Nanobody design against the Acholeplasma ribosome silencing factor

The target was the ribosome silencing factor from Acholeplasma. Its binding site comprised a stretch of beta sheet, an aromatic-rich loop and a helical region near the C terminus.

Target sequence: MQLLQQTIEILEKINAQDITVYEFLEKSPFYDYFVVATVNERASQSAVGYFNETLKSSIKQVEGKGQTGWLLIDLGDIVVHLFGEKDREFYGFDKRFMELKKKI

Starting design, a 116-residue nanobody: QLQLVESGGGLVQAGGSLRLSCTASGSPFTTGWFRQGPGKEREFVAYIYVPLGVTYYADSVKGRFTISRDNAKNTLYLQMNSLKSEDTAVYYCAALDDDDPSKSVWGKGTRVTVSS

Residues are numbered sequentially along each chain, not by an antibody scheme. The target's loop presented P29, F30 and Y31, its sheet F34, Q61, W70, L72 and D74, and its helical region Y91, F93, R96 and F97. All structures and binding outcomes here were predicted by computer, and none was measured.

In round 1, a change was made to the binder: Y49M. The predicted outcome for binding was an improvement. The tyrosine had lain against target F34, W70, L72 and H81, whereas methionine kept only F34. Elsewhere, binder P51 reached target Y91 and binder V54 reached target L72, though binder Y47 lost its hydrogen bond to target D74. A slimmer, flexible hydrophobic side chain may have let its neighbours settle closer. Y49M was carried forward.

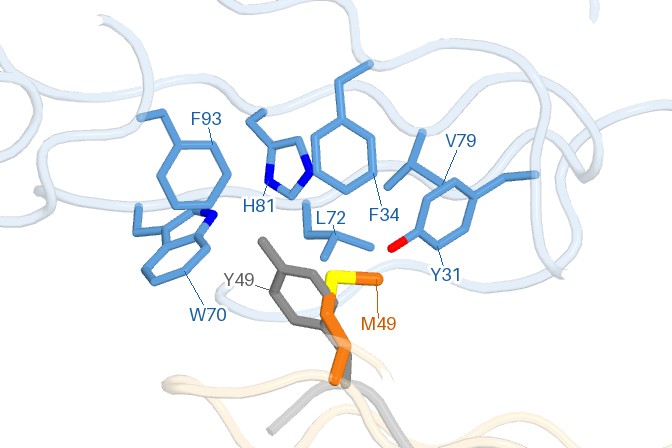
Y49M near target F34, W70, L72 and H81, with the old side chain in gray, the new one in orange and target residues in blue. Here and below, any dashes link polar atoms that lie close in one sampled model; only those that persist from model to model count as bonds in the text.

Round 2, G32L and K103Y: predicted binding deteriorated sharply versus the best design so far. Binder G32 had only grazed target F30, as had binder K103 with target K27. The variant could not be placed reliably, so its contacts were unknown. Crowding against the target loop was plausible, but neither substitution could be singled out, and both were dropped.

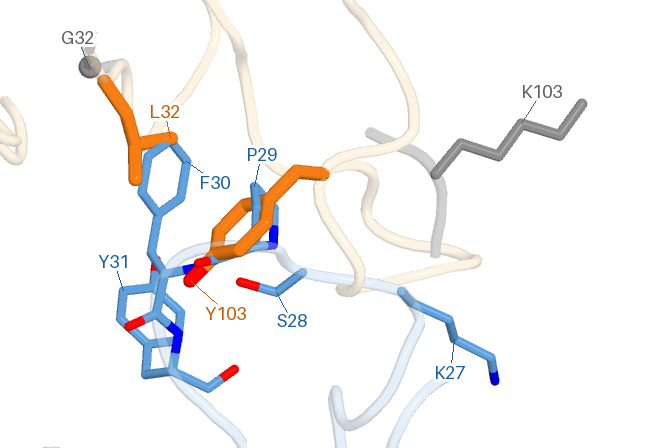
G32L and K103Y laid onto the earlier design's pose, beside target K27, P29 and F30.

In round 3, F29L in the binder was expected to lower affinity for the target. Phenylalanine had bridged target F34 in the sheet and R96 and F97 in the helical region, while leucine touched only F97. New contacts from binder M49 and P51 apparently did not make up for losing the broad aromatic ring, and F29 stayed.

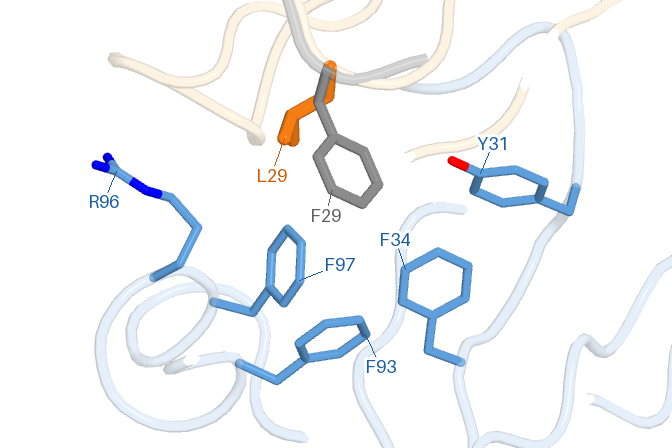
F29L among target F34, F93, R96 and F97.

Round 4 made one change to the binder: Y47F. The predicted result was a decline in binding. Both rings rested on target F30 and Y31, and the hydrogen bond to target D74 had already gone in round 1, so the contacts did not explain the cost of removing the hydroxyl. Tyrosine was retained.

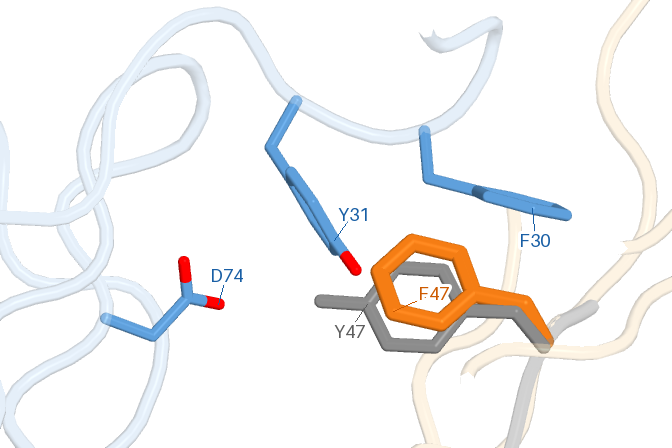
Y47F beside target F30, Y31 and D74.

Round 5, T30V and P101V: modelled binding fell far below that of the best design so far. Binder T30 had touched target F30 and Y31 and hydrogen-bonded to Y31. Valine, similar in shape but without a hydroxyl, kept only F30. At binder position 101, valine met target F97 and L100 as proline had, but neighbouring binder D100 came close to the likewise negative target E99. The lost bond and the repulsion could both have contributed, and the pair was discarded.

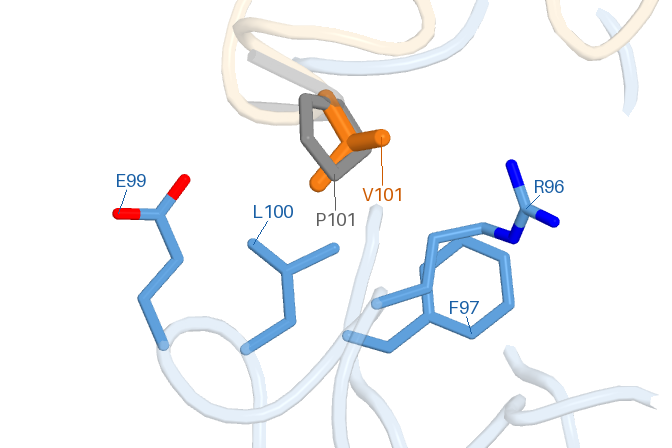
P101V next to target F97, E99 and L100.

In round 6, Y47L and A95Y in the binder were expected to lower affinity greatly. Binder Y47 had leaned on target F30 and Y31, while A95 had only brushed F30. No dependable bound structure emerged. Removing one ring and adding another may have spoiled the fit around target F30, and neither substitution was kept.

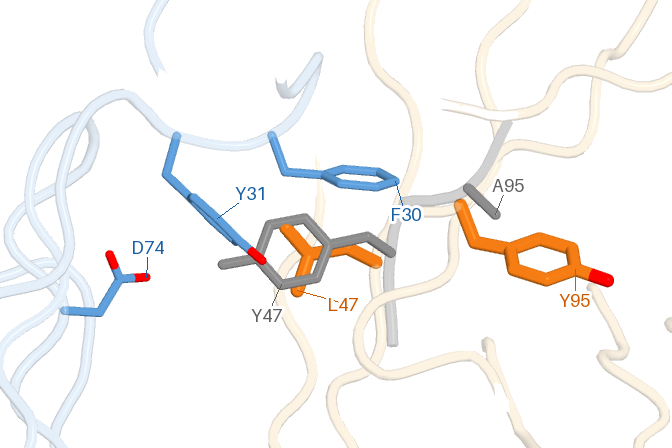
Y47L and A95Y with target F30, Y31 and D74.

In round 7, two changes were made to the binder: T30R and L52F. The predicted outcome was a steep decline in binding. Arginine put a long, charged chain where a small one had bonded to target Y31, and phenylalanine enlarged a residue lying against target W70. The variant's position on the target was uncertain, leaving the cause unresolved, and it was set aside.

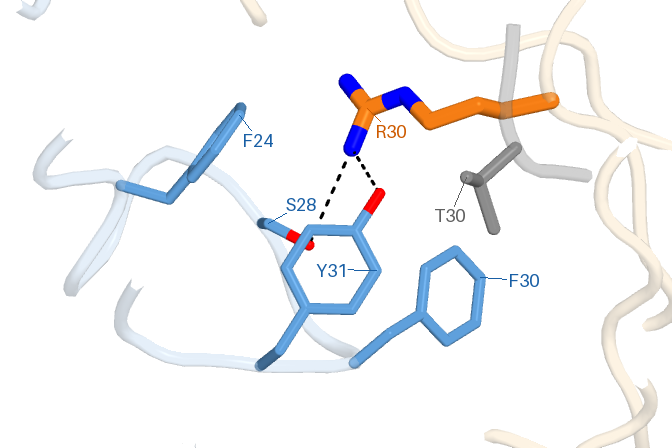
T30R near target F24, S28, F30 and Y31.

Round 8, L96Y and P101V: computed binding weakened relative to the best design so far. Binder L96 had nestled among target F24, S28, F30 and Y31. Tyrosine kept the first two but exchanged F30 and Y31 for K27, F97 and L100, while binder residue 101 moved from target F97 and L100 to E99. Binder S104 gained a backbone hydrogen bond with target K27. The larger ring may have displaced residue 101 from its hydrophobic patch, though the two effects were not separated. Neither substitution was adopted.

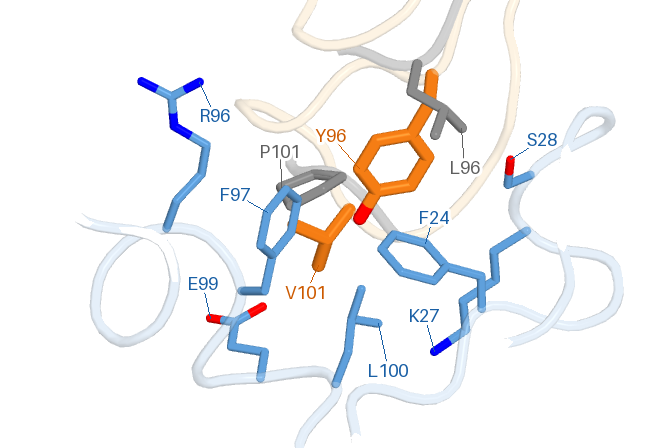
L96Y and P101V among target F24, K27, F97, E99 and L100.

In round 9, T30I and V54Q in the binder were expected to reduce affinity severely. Isoleucine removed the hydroxyl near target Y31, and glutamine replaced a valine that had sat against target E63 and L72. With no trustworthy model of the complex, the loss could not be assigned to either, and both were rejected.

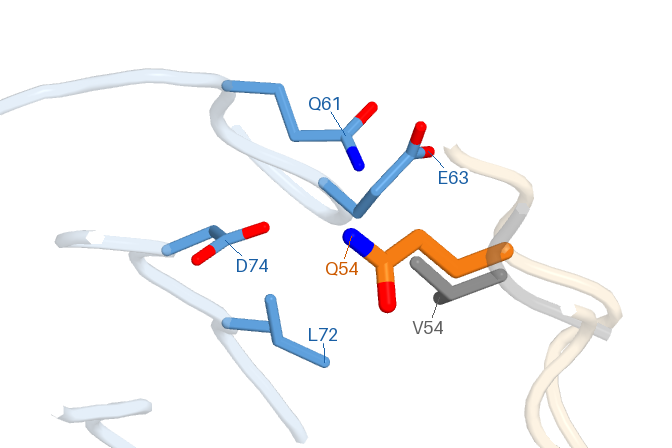
V54Q near target Q61, E63, L72 and D74.

Round 10 introduced one change to the binder: M49Q. The predicted outcome for binding was a large decline. Methionine had pressed against target F34, whereas glutamine only skimmed Y31, F34, L72 and H81. The two are similar in length, which suggested that a polar amide was poorly suited to this largely hydrophobic patch. M49 remained.

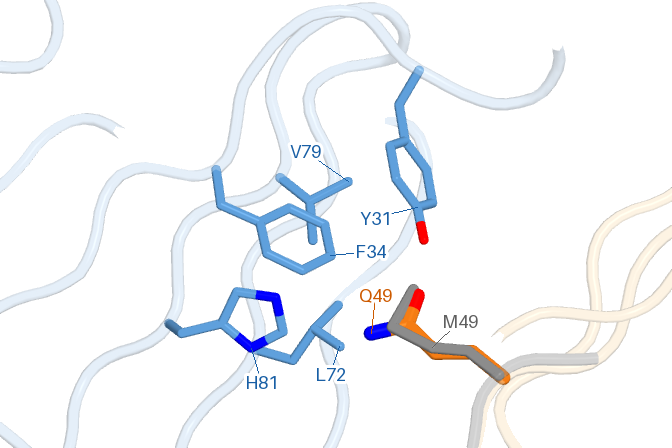
M49Q among target Y31, F34, L72, V79 and H81.

Round 11, G32W: predicted binding deteriorated greatly versus the best design so far. Binder G32 had made only glancing contact with target F30, and the tryptophan variant had no convincing bound arrangement. Because this substitution came alone, it suggested that the space beside the glycine was needed to accommodate the target loop. Glycine was kept.

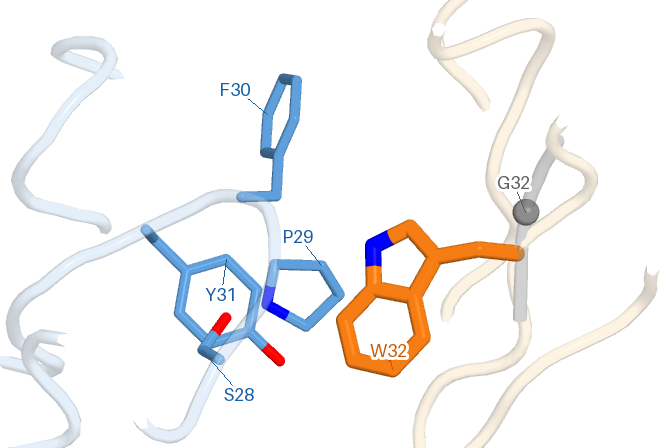
G32W beside target S28, P29, F30 and Y31.

In round 12, G32N and S102N in the binder were expected to lower affinity steeply. Binder S102 had been just within reach of target K27 and L100, and the variant again could not be positioned reliably. The result fitted a need for glycine opposite target F30, although S102N might also have contributed. Both were dropped.

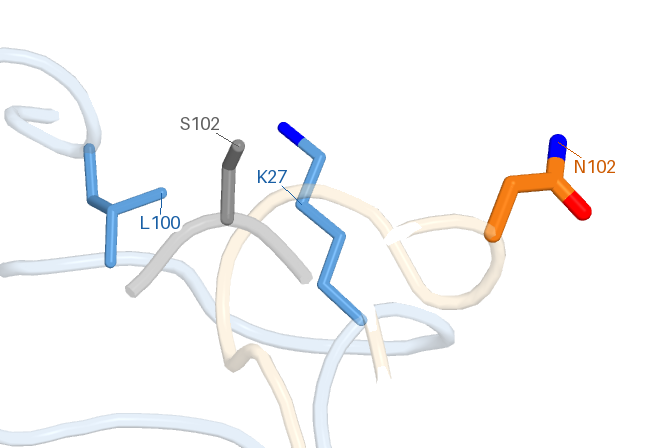
S102N laid onto the earlier design's pose, near target K27 and L100.

In round 13, the binder received two changes: Y47H and V54T. The modelled outcome for binding was a decline. Histidine held on to target F30 but lost Y31, and threonine kept target E63 while trading L72 for Q61. Each gave up a hydrophobic partner, which could account for the result, and neither was carried forward.

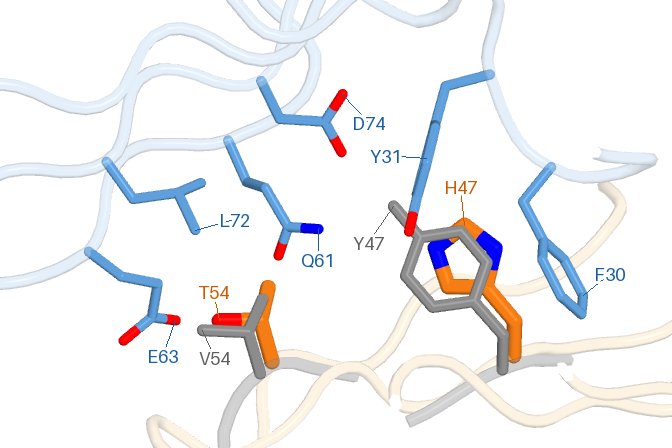
Y47H and V54T with target F30, Y31, Q61, E63 and L72.

Round 14, S104G: predicted binding worsened against the best design so far. Binder S104 had rested on target P29, whereas glycine formed a backbone hydrogen bond with target K27. Binder M49 and Y56 also picked up target L72 and Q61, respectively. Losing the P29 contact or loosening the binder's loop may have outweighed these gains, and serine stayed.

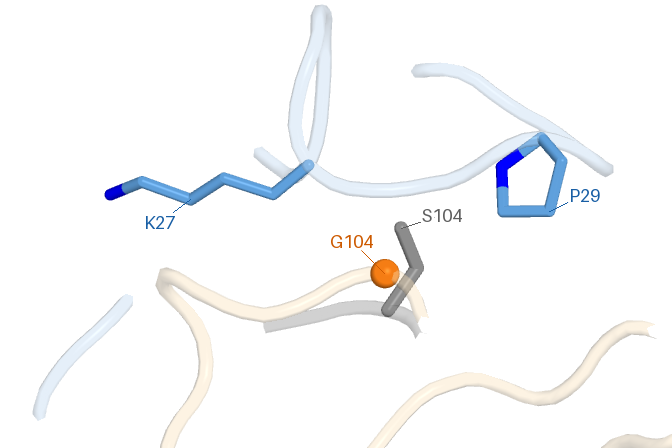
S104G next to target K27 and P29.

In round 15, T30S and P51F in the binder were expected to raise affinity for the target. Serine preserved the contacts with target F30 and Y31, including the hydrogen bond. Phenylalanine lay against target Y91 but gave up proline's contact with W70. Binder L52 also reached Y91, and binder M49 gained target L72 and V79. Closer hydrophobic packing was a likely explanation, though neither substitution was tested alone. Both joined Y49M in the best design so far.

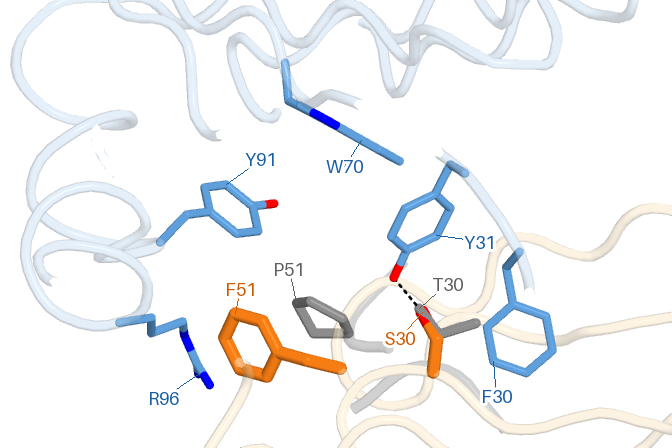
T30S and P51F with target F30, Y31, W70 and Y91.

Round 16 made two changes to the binder: L52M and V54Y. The predicted outcome for binding was an improvement. Methionine kept leucine's contacts with target W70 and Y91 and extended to F83 and F93. Tyrosine covered target E63, W70 and L72, as valine had, and added hydrogen bonds to Q61 and D74. Binder F29, M49 and F51 gained target R96, H81 and F90, respectively. A flexible chain seemed to suit the aromatic cluster, and a ring with a polar tip the mixed surface of the sheet. The two were carried forward together, with their separate effects unknown.

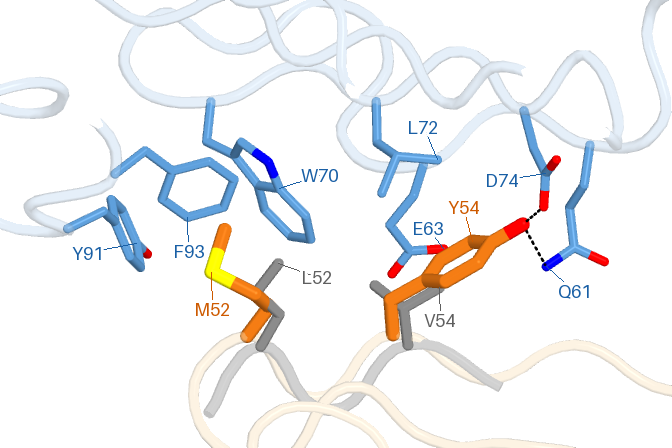
L52M and V54Y among target Q61, W70, D74, Y91 and F93.

Round 17, S102G: computed binding held about steady versus the best design so far. Serine and glycine alike only brushed target K27 and L100, suggesting that this side chain contributed little at the edge of the interface. The substitution was not adopted.

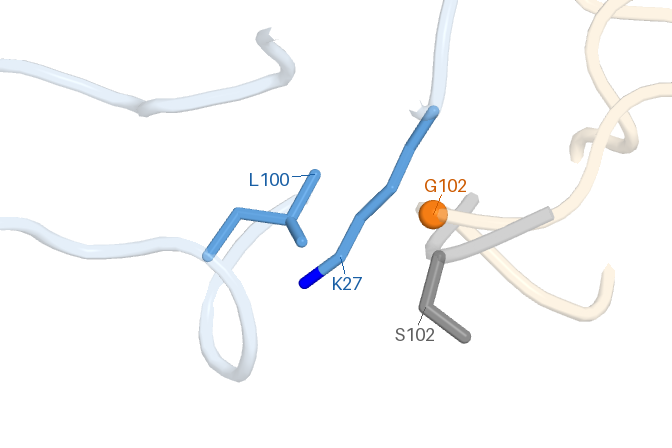
S102G near target K27 and L100.

In round 18, F29V and Y47N in the binder were expected to lower affinity sharply. Binder F29 had contacted target F34, F93, R96 and F97, of which valine kept only F97. Asparagine retained target F30 but lost Y31. Binder F51 and M52 lost target F90 and Y91, respectively, and binder S104 lost a hydrogen bond to the backbone of target K27. Shrinking two aromatic residues appeared to loosen the wider interface, and the pair was rejected.

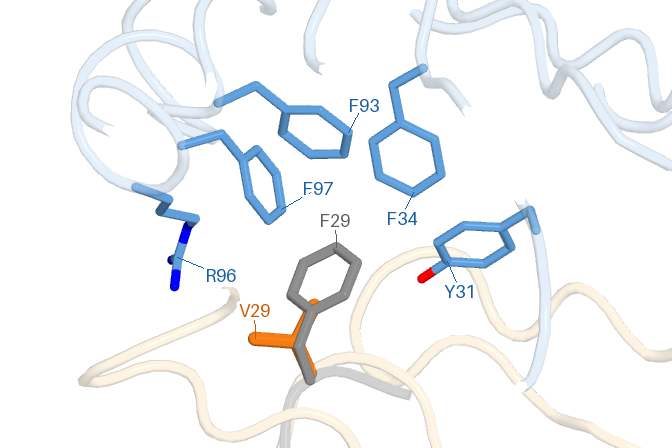
F29V among target F34, F93, R96 and F97.

The best design overall came from round 16 and carried T30S, Y49M, P51F, L52M and V54Y. It was predicted to bind far better than the starting design, and its interface was modelled with confidence.

Final sequence: QLQLVESGGGLVQAGGSLRLSCTASGSPFSTGWFRQGPGKEREFVAYIMVFMGYTYYADSVKGRFTISRDNAKNTLYLQMNSLKSEDTAVYYCAALDDDDPSKSVWGKGTRVTVSS

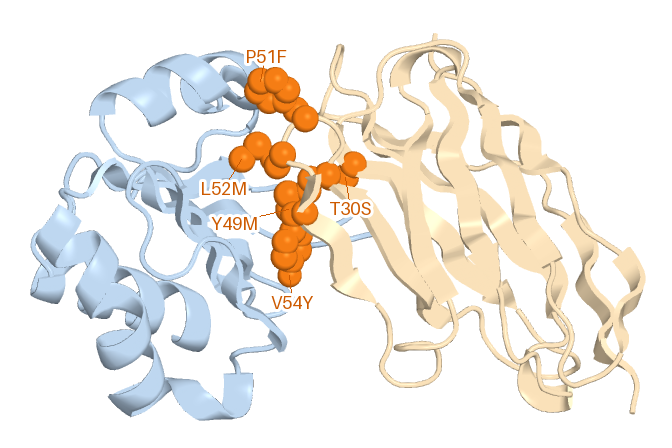
The whole final complex, with the target in pale blue, the binder in pale orange and side chains that differ from the start as orange spheres.

Across the target's sheet and helical region, the predictions favored aromatic and flexible hydrophobic side chains. Phenylalanine at binder position 29 bridged the two surfaces, and methionine at 49 did better than tyrosine or glutamine. Binder F51, M52 and Y54, each introduced as part of a pair, extended the coverage, with Y54 also bonding to target Q61 and D74.

Around the target's loop, they favored a small hydroxyl-bearing residue at binder position 30, glycine at 32, tyrosine at 47 and serine at 104. Binder L96 and P101 supplied further hydrophobic contacts. Binder F34 and W106 against the loop, T55 and Y56 against the sheet, and D98 in a salt bridge with target R96 were never varied. The predictions argued against adding a side chain at 32, shrinking the rings at 29 and 47, or placing an amide at 49. Less certainly, because the evidence came from paired substitutions, they also argued against losing the hydroxyl at 30 or replacing L96 and P101.